Student: The target is an XRE-family HTH domain DNA-binding transcriptional regulator from Lachnospiraceae: MDIFEVFVDMQATGDKIKQLRKQNHYKVFDLANALGLESEQAIYKWQRGQCLPNADNLVRLSILFGCHIDDILVHNMTAGEDESPLLPLCA

The starting antibody Fv, numbered sequentially along each chain, is: VH: QVQLVESGAEVKKPGSSVKVSCKASGGTFSRLIFSWVRQAPGQGPEWMGGILRLLDMTKYAPKFQGRVTITADDFAGTVYMELSSLRSEDTAMYYCAKLLNKYGRRGLDVWGKGTTVTVSS VL: QSVLTQPPSVSAAPGQKVTISCSGSSSDDDGGGFSWYQQLPGTAPKLLIYDYNQRLSGIPDRFSGSKSGTSATLGITGLQTGDEADYYCGTDVDAITLEQVFGGGTKLTVL

Predicted complex (target, then binder):
């Protein structure tokens, strides 16, 4: 039996975060403030797919966006590939 | 679905305080966003404040700032609104309501039946 | 400083159409949505429409909402005697500000 590998699609997740933010009409500045972030840069990094929100911020985003964490994270499943990337996290 | 039930009607004297509870059932309590809204006889609804417990966010309408306190007890699944220094003008129906859980713009989709607070000597 | 102004009353015969307006006096230019609520006598408000024109599930399509400039409009076609109620507009809520503003209400009378 082949092992299935499940990856968070970083770019698709970033695109989803941007979509959800715009659907809720949050400016990046206001969202950063609500999350207690030091600057807007973490949000831009998430939206560009450079890194994922940490677990605490995924929970906070799910509530601010009115959805579940599974609606934010976009995943792919592939069979038996040997180059699973480590997923960088940021704020 | 989510249901909201406020505590029973109260009659209070001027200068006293009232604390109304709102028991939520259904859904995940900590993810719900609550508003307290009152409605004086013959008037429209008036937003008093709201709470999102999980993010420790509580907001009050400027008219009630300093007199209203909104709190929540996650284990009891209950939100509270306490209004102090009561006056006859505070006689109204008091509602708890929750925010619609959908992407985009939202309204208050579930309301309790309301509870009457009467302030008289 | 948001104030939502509604006409105090409207009336029409059964089967006709009526519209109820809601105008803001604030400088809310970020496109905050509007909601419409129906309040039957002795009951809590019931959400009909949010985000200007989104009907809540279970609301008949003879209830509609629209936007014109800084005003929102509730339309009710095929009026029924059971539609006689108070109708309120309100600003939609987001999870960051939590603030809401309601209009003073419009009493709909069906002849």

Tutor: All structures and effects here are computed by comparing modelled interfaces, not measured.

Student: VH L55, in CDR-H2, packs against target R60 and L64. Does L55Q undermine what the starting design does well?

Tutor: Yes, predicted binding weakens, with no reliable pose. A polar amide probably suits this greasy contact less than leucine does.

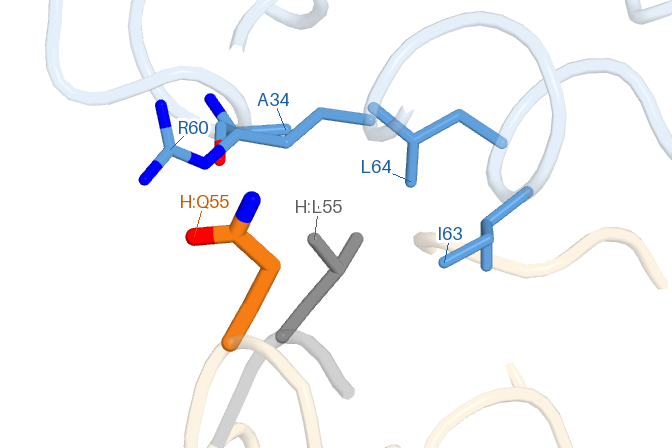
VH L55Q near target R60 and L64, with the old side chain gray, the new one orange and target residues blue. In every panel, a dashed line is a polar contact in that particular model; the text goes by what most predictions agree on, which may be fewer bonds.

Student: Next are VH L54K, Y103D and G104Y. L54 touches target I63, Y103 lies against target L20 and C67 and hydrogen-bonds to D71, and G104 grazes target Q23 and N24. True or false: affinity rises.

Tutor: False; predicted affinity falls, and the placement is uncertain. Putting an acid beside target D71 could hurt, but so could either other mutation.

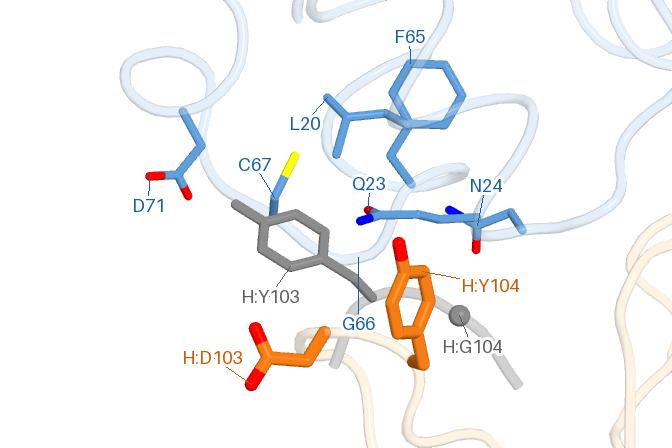
VH G104Y and Y103D overlaid on the earlier pose, near target L20, N24 and D71.

Student: VH R106, in CDR-H3, hydrogen-bonds to target N24 and the L64 backbone. Say we make R106S: gain, loss or no real change?

Tutor: No real change is predicted, so the arginine stays. Serine makes no lasting contact, but VH N101 gains a hydrogen bond to the target's I63 backbone, perhaps compensating.

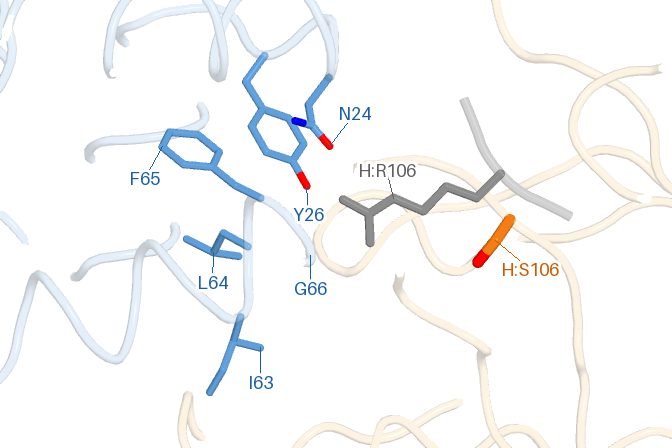
VH R106S near target N24 and L64.

Student: What's the verdict on VH S30D and G104Y with VL I96G? S30 has no stable contact, G104 skims target Q23 and N24, and I96 rests on target Y26, L31 and A34.

Tutor: Unfavourable, with weaker predicted binding and no dependable pose. Removing isoleucine's hydrophobic surface or crowding the VH loop might each explain it.

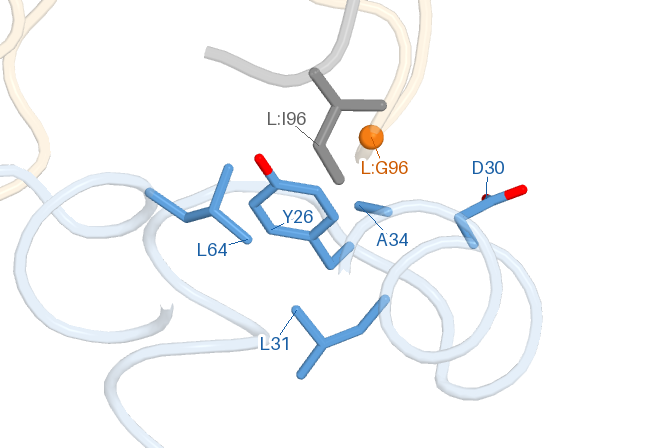
VL I96G near target Y26, L31 and A34.

Student: VL D94, in CDR-L3, sits against target Y26. Is D94S expected to keep, gain or lose binding?

Tutor: It is predicted to gain a great deal, and becomes the working design. Serine itself has no steady contact, but VH N101 now hydrogen-bonds to target N24 and the L64 backbone and touches G66. VH R105 stops packing against target H25, while VH R106 and VL A95 lose hydrogen bonds to the target's L64 backbone and Y26, respectively. Shedding the charge may let the loops settle differently.

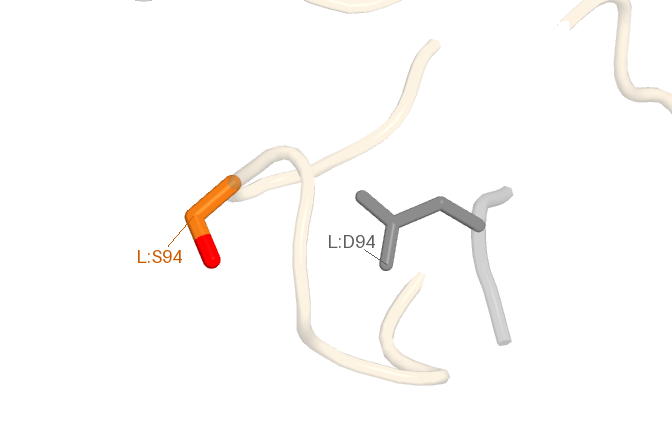
VL D94S, with the old binder overlaid on the new pose and no target residue close enough to draw.

Student: VH R31 hydrogen-bonds to target S62 and touches I63. VH Y103 covers target L20, C67 and D71, bonding to D71 and the F65 and G66 backbone. VL Q100 has no stable contact. Do VH R31I, VH Y103N and VL Q100M undermine the working design?

Tutor: Yes, severely, in the prediction. VH I31 still touches target I63, but VH N103 keeps only the G66 backbone bond. Losing the aromatic ring is a plausible cause, though it isn't isolated.

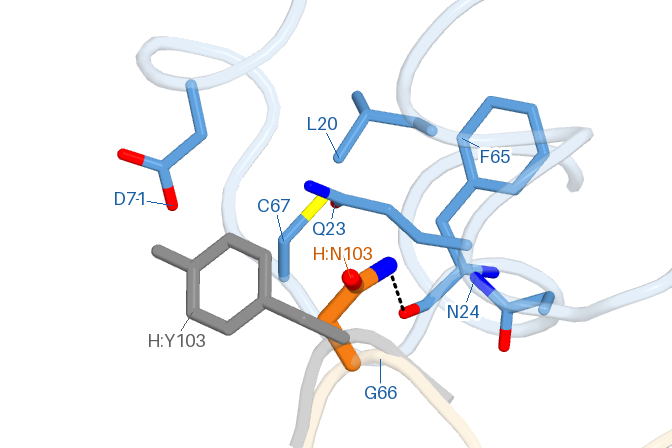
VH Y103N near target L20, G66, C67 and D71.

Student: VL A95 nestles against target H25 and Y26. True or false: A95P boosts affinity.

Tutor: False; predicted affinity stays level, so alanine remains. Proline keeps both contacts, suggesting either compact side chain fits. Elsewhere, hydrogen bonds from VH R31 to target S62 and VL D30 to target H25 disappear, as does VH L54's contact with target I63.

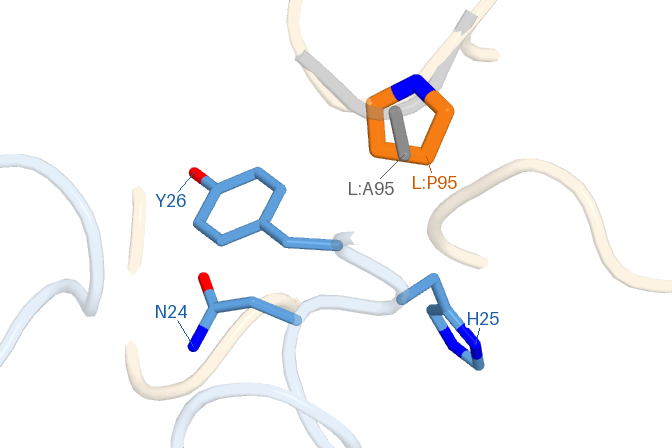
VL A95P near target H25 and Y26.

Student: Say we combine VL A95P, at that same H25 and Y26 contact, with VH T58E and R105K, where neither residue steadily touches the target. Gain, loss or no change?

Tutor: No real change is predicted, and none is kept. The new VH residues stay off the target, and proline touches only H25. VH R31 loses its bond to target S62, and VH N101 and R106 each lose one to target N24, so some polar losses seem tolerable.

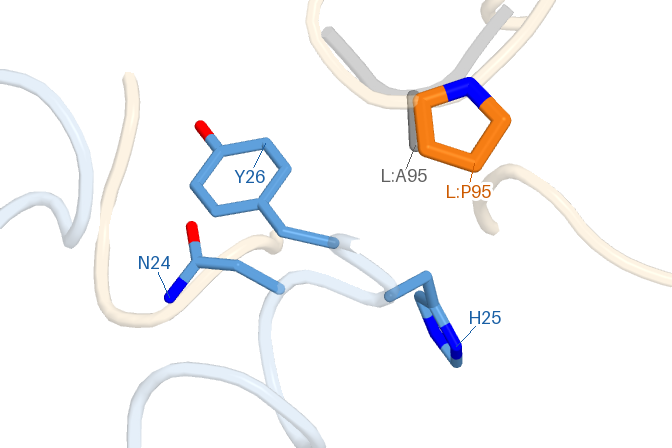
VL A95P near target N24, H25 and Y26.

Student: What's the verdict on VH L55F with VL D30G and I96V? L55 meets target R60 and L64, VL D30's backbone bonds to target H25, and I96 touches target Y26, D30 and A34.

Tutor: Unfavourable, with much weaker predicted binding. Phenylalanine adds target I63, but glycine loses the H25 bond and valine reaches only target D30. The VH R31 bond to target S62 and VH N101 bond to target N24 also go. Thinner VL packing may contribute, but the blame can't be apportioned.

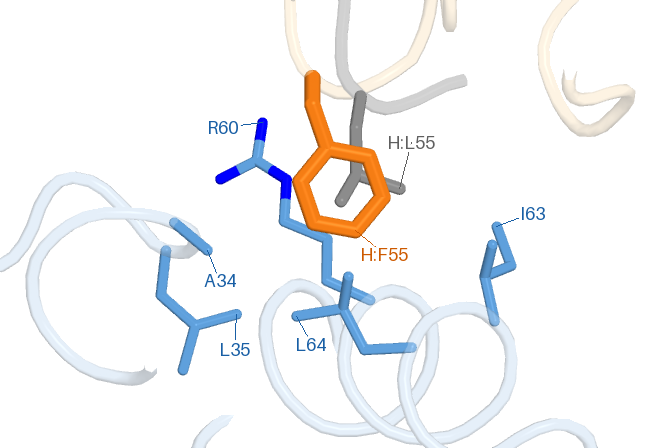
VH L55F near target R60, I63 and L64.

Student: VH R31 contacts target S62 and I63, VH N101 bonds to target N24 and the L64 backbone, and VH R106 bonds to target N24 and Y26. Should VH R31W, N101Y and R106V keep, gain or lose binding?

Tutor: They are predicted to lose heavily, leaving no trustworthy pose. Together they probably disrupt the polar network around target N24.

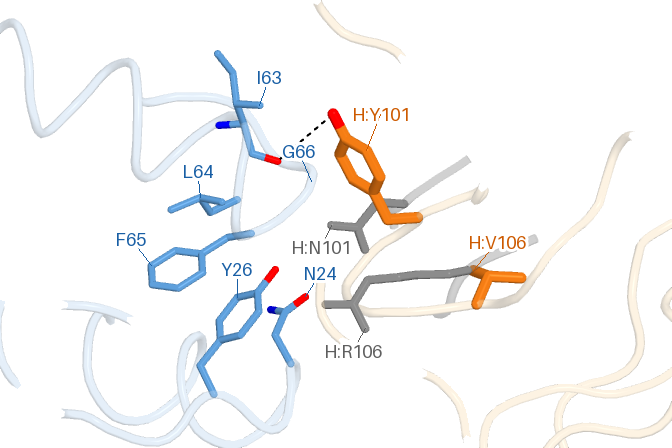
VH N101Y and R106V near target N24, Y26 and L64.

Student: Do VH R31H, VH K102H and VL Y52N undermine the working design? R31 contacts target S62 and I63, K102 brushes target G66, and Y52 has no lasting contact.

Tutor: No, they improve predicted binding, and all three carry forward. VH H31 keeps target I63 without the S62 bond, VH H102 still brushes G66, and VL N52 stays clear. VH L54 gains target R60 and VH L55 gains target A34, although VL D30 loses its H25 bond. Closer CDR-H2 packing may explain the gain, but no single mutation earns the credit.

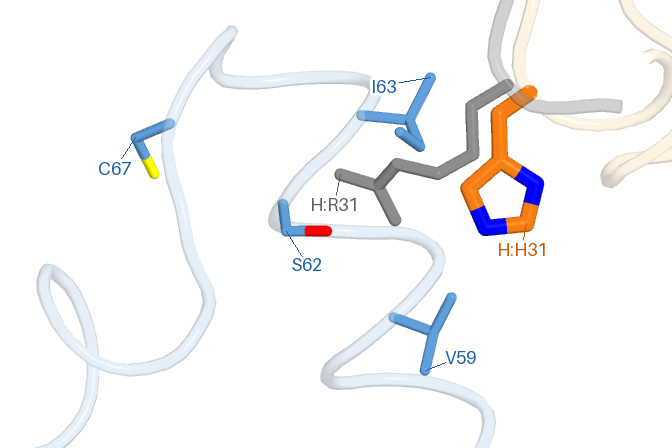
VH R31H near target S62 and I63.

Student: VH T28, F34 and M57 make no steady target contact. True or false: VH T28I, F34Y and M57I raise affinity.

Tutor: False; predicted affinity drops. Of these, only I57 grazes the target, at A34. VH L55 and VL I96 lose target A34, and VH L54 loses target V59, suggesting that neighbouring packing is disturbed.

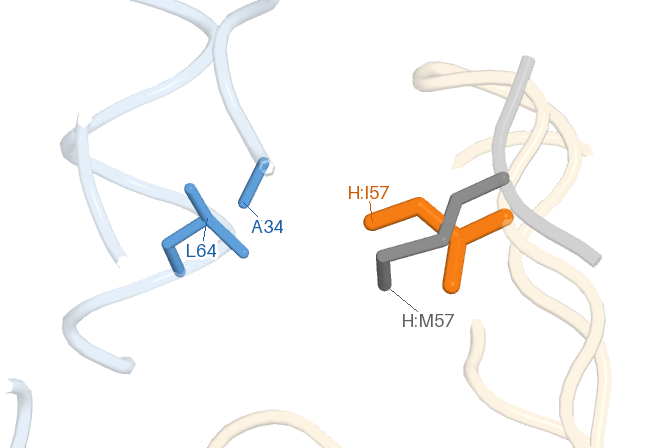
VH M57I near target A34 and L64.

Student: Say we make VH I33M, N101I and Y103K. I33 skims target I63, N101 bonds to target N24 and L64, and Y103 spans target L20, C67 and D71. Gain, loss or no change?

Tutor: A large predicted loss, with no settled pose. Removing both the amide and the ring probably strips CDR-H3 of its main grips, though their separate effects are unknown.

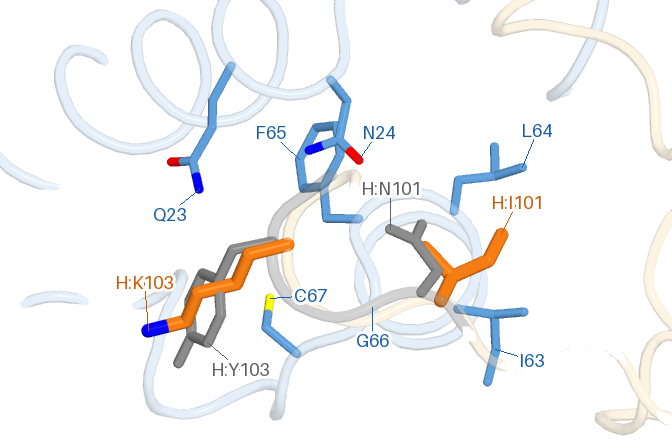
VH Y103K and N101I near target N24, L64, G66 and C67.

Student: VH L55 now packs against target A34, R60 and L64. What's the verdict on L55F alone?

Tutor: Unfavourable, with far weaker predicted binding. The ring keeps target R60 and L64 but swaps A34 for I63. VH M57 picks up target A34, while VH L54 loses target V59. Since glutamine also fared worse, this site seems to need leucine's shape as well as its hydrophobicity.

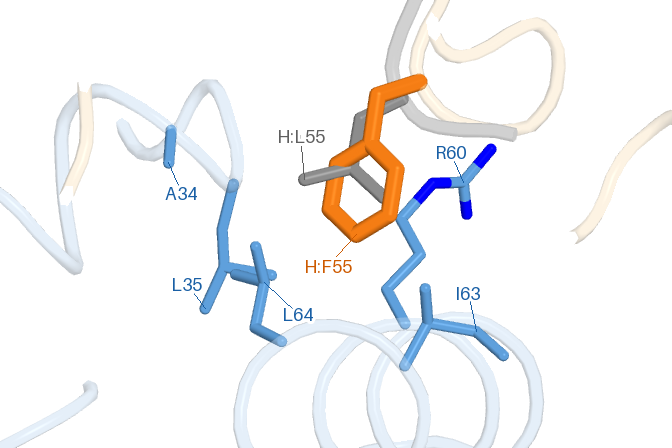
VH L55F near target A34, R60, I63 and L64.

Student: VH L52 touches target I63, VH N101 bonds to target N24 and L64, and VL G31 grazes target H25. Should VH L52M, VH N101D and VL G31K keep, gain or lose binding?

Tutor: A steep loss is predicted, with the pose unresolved. Aspartate cannot donate a hydrogen bond to a backbone carbonyl as asparagine can, which is one possible cause.

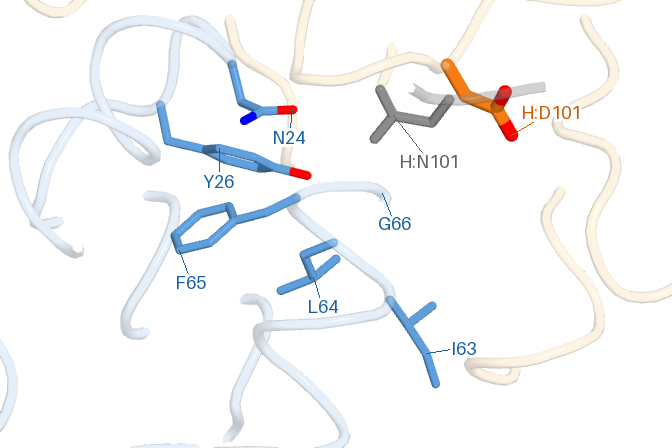
VH N101D near target N24 and L64.

Student: Do VH L55Y, VH G104D and VL G31W undermine the working design? L55 meets target A34, R60 and L64, G104's backbone bonds to target N24, and G31 skims target H25.

Tutor: Yes, predicted binding falls sharply, and no convincing pose emerges. All three add bulk at the interface, so crowding is plausible.

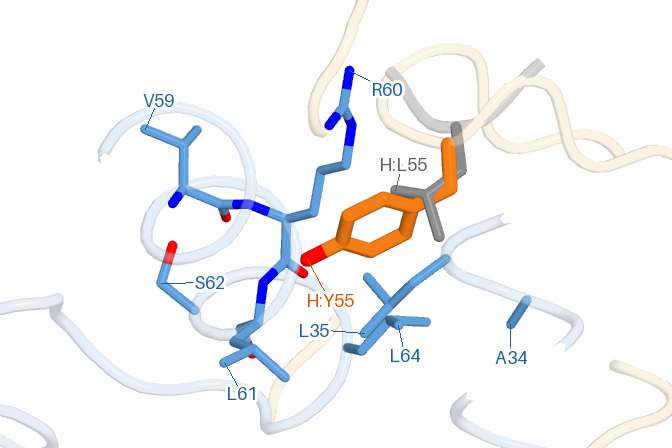
VH L55Y overlaid on the earlier pose, near target A34, R60 and L64.

Student: VH N101 bonds to target N24 and the L64 backbone and touches G66. True or false: N101L alone boosts affinity.

Tutor: False; predicted affinity plunges. Leucine packs against target L64 and G66 but makes neither hydrogen bond, and VH R106 also loses one to target N24. Similar size apparently cannot replace the amide's polar network.

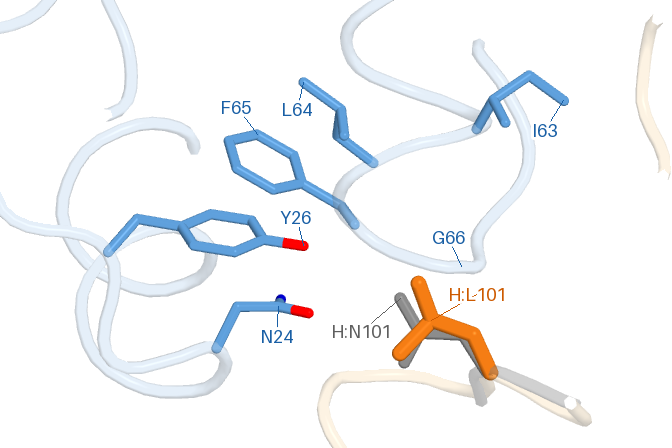
VH N101L near target N24, L64 and G66.

Student: VH G104 bonds to target N24 through its backbone. Say we make G104L: gain, loss or no change?

Tutor: A large predicted loss, without a credible pose. The loop probably needs glycine's small size or backbone freedom, consistent with the poorer mutants carrying tyrosine or aspartate here.

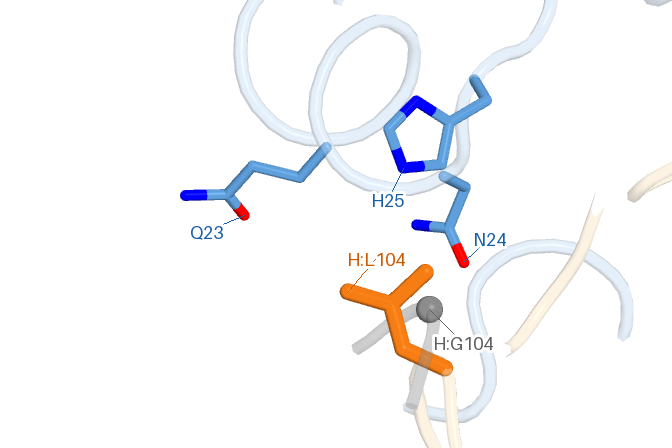
VH G104L near target Q23, N24 and H25.

Student: Which design is best overall, and what does this target want?

Tutor: The best carries VL D94S and Y52N with VH R31H and K102H. It has a confidently modelled interface and far better predicted binding than the start: VH: QVQLVESGAEVKKPGSSVKVSCKASGGTFSHLIFSWVRQAPGQGPEWMGGILRLLDMTKYAPKFQGRVTITADDFAGTVYMELSSLRSEDTAMYYCAKLLNHYGRRGLDVWGKGTTVTVSS VL: QSVLTQPPSVSAAPGQKVTISCSGSSSDDDGGGFSWYQQLPGTAPKLLIYDNNQRLSGIPDRFSGSKSGTSATLGITGLQTGDEADYYCGTDVSAITLEQVFGGGTKLTVL

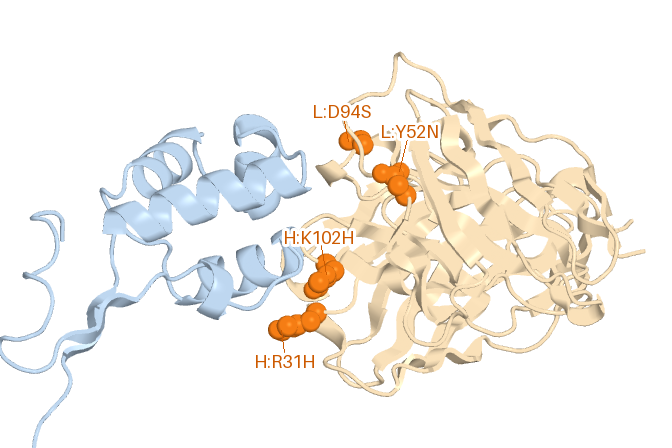
The final complex, with the target pale blue, the binder pale orange and side chains that differ from the start as orange spheres.

Tutor: The predictions favour leucines at VH 52, 54 and 55 over the target patch of A34, V59, R60, I63 and L64, with VH H31 also against I63. In CDR-H3, they favour the VH N101 amide bonding to target N24 and the L64 backbone, glycine at VH 104, and VH Y103 across target L20, C67 and D71, although that tyrosine is only changed in combinations. VH R106 bonds to target N24 and Y26, but proves replaceable in the starting design.

On VL, they favour serine over aspartate at 94, a compact residue at 95 against target H25 and Y26, and keeping I96 against target Y26, D30 and A34. They argue against polar or aromatic replacements at VH 55, losing the amide at VH 101, and adding bulk at VH 104.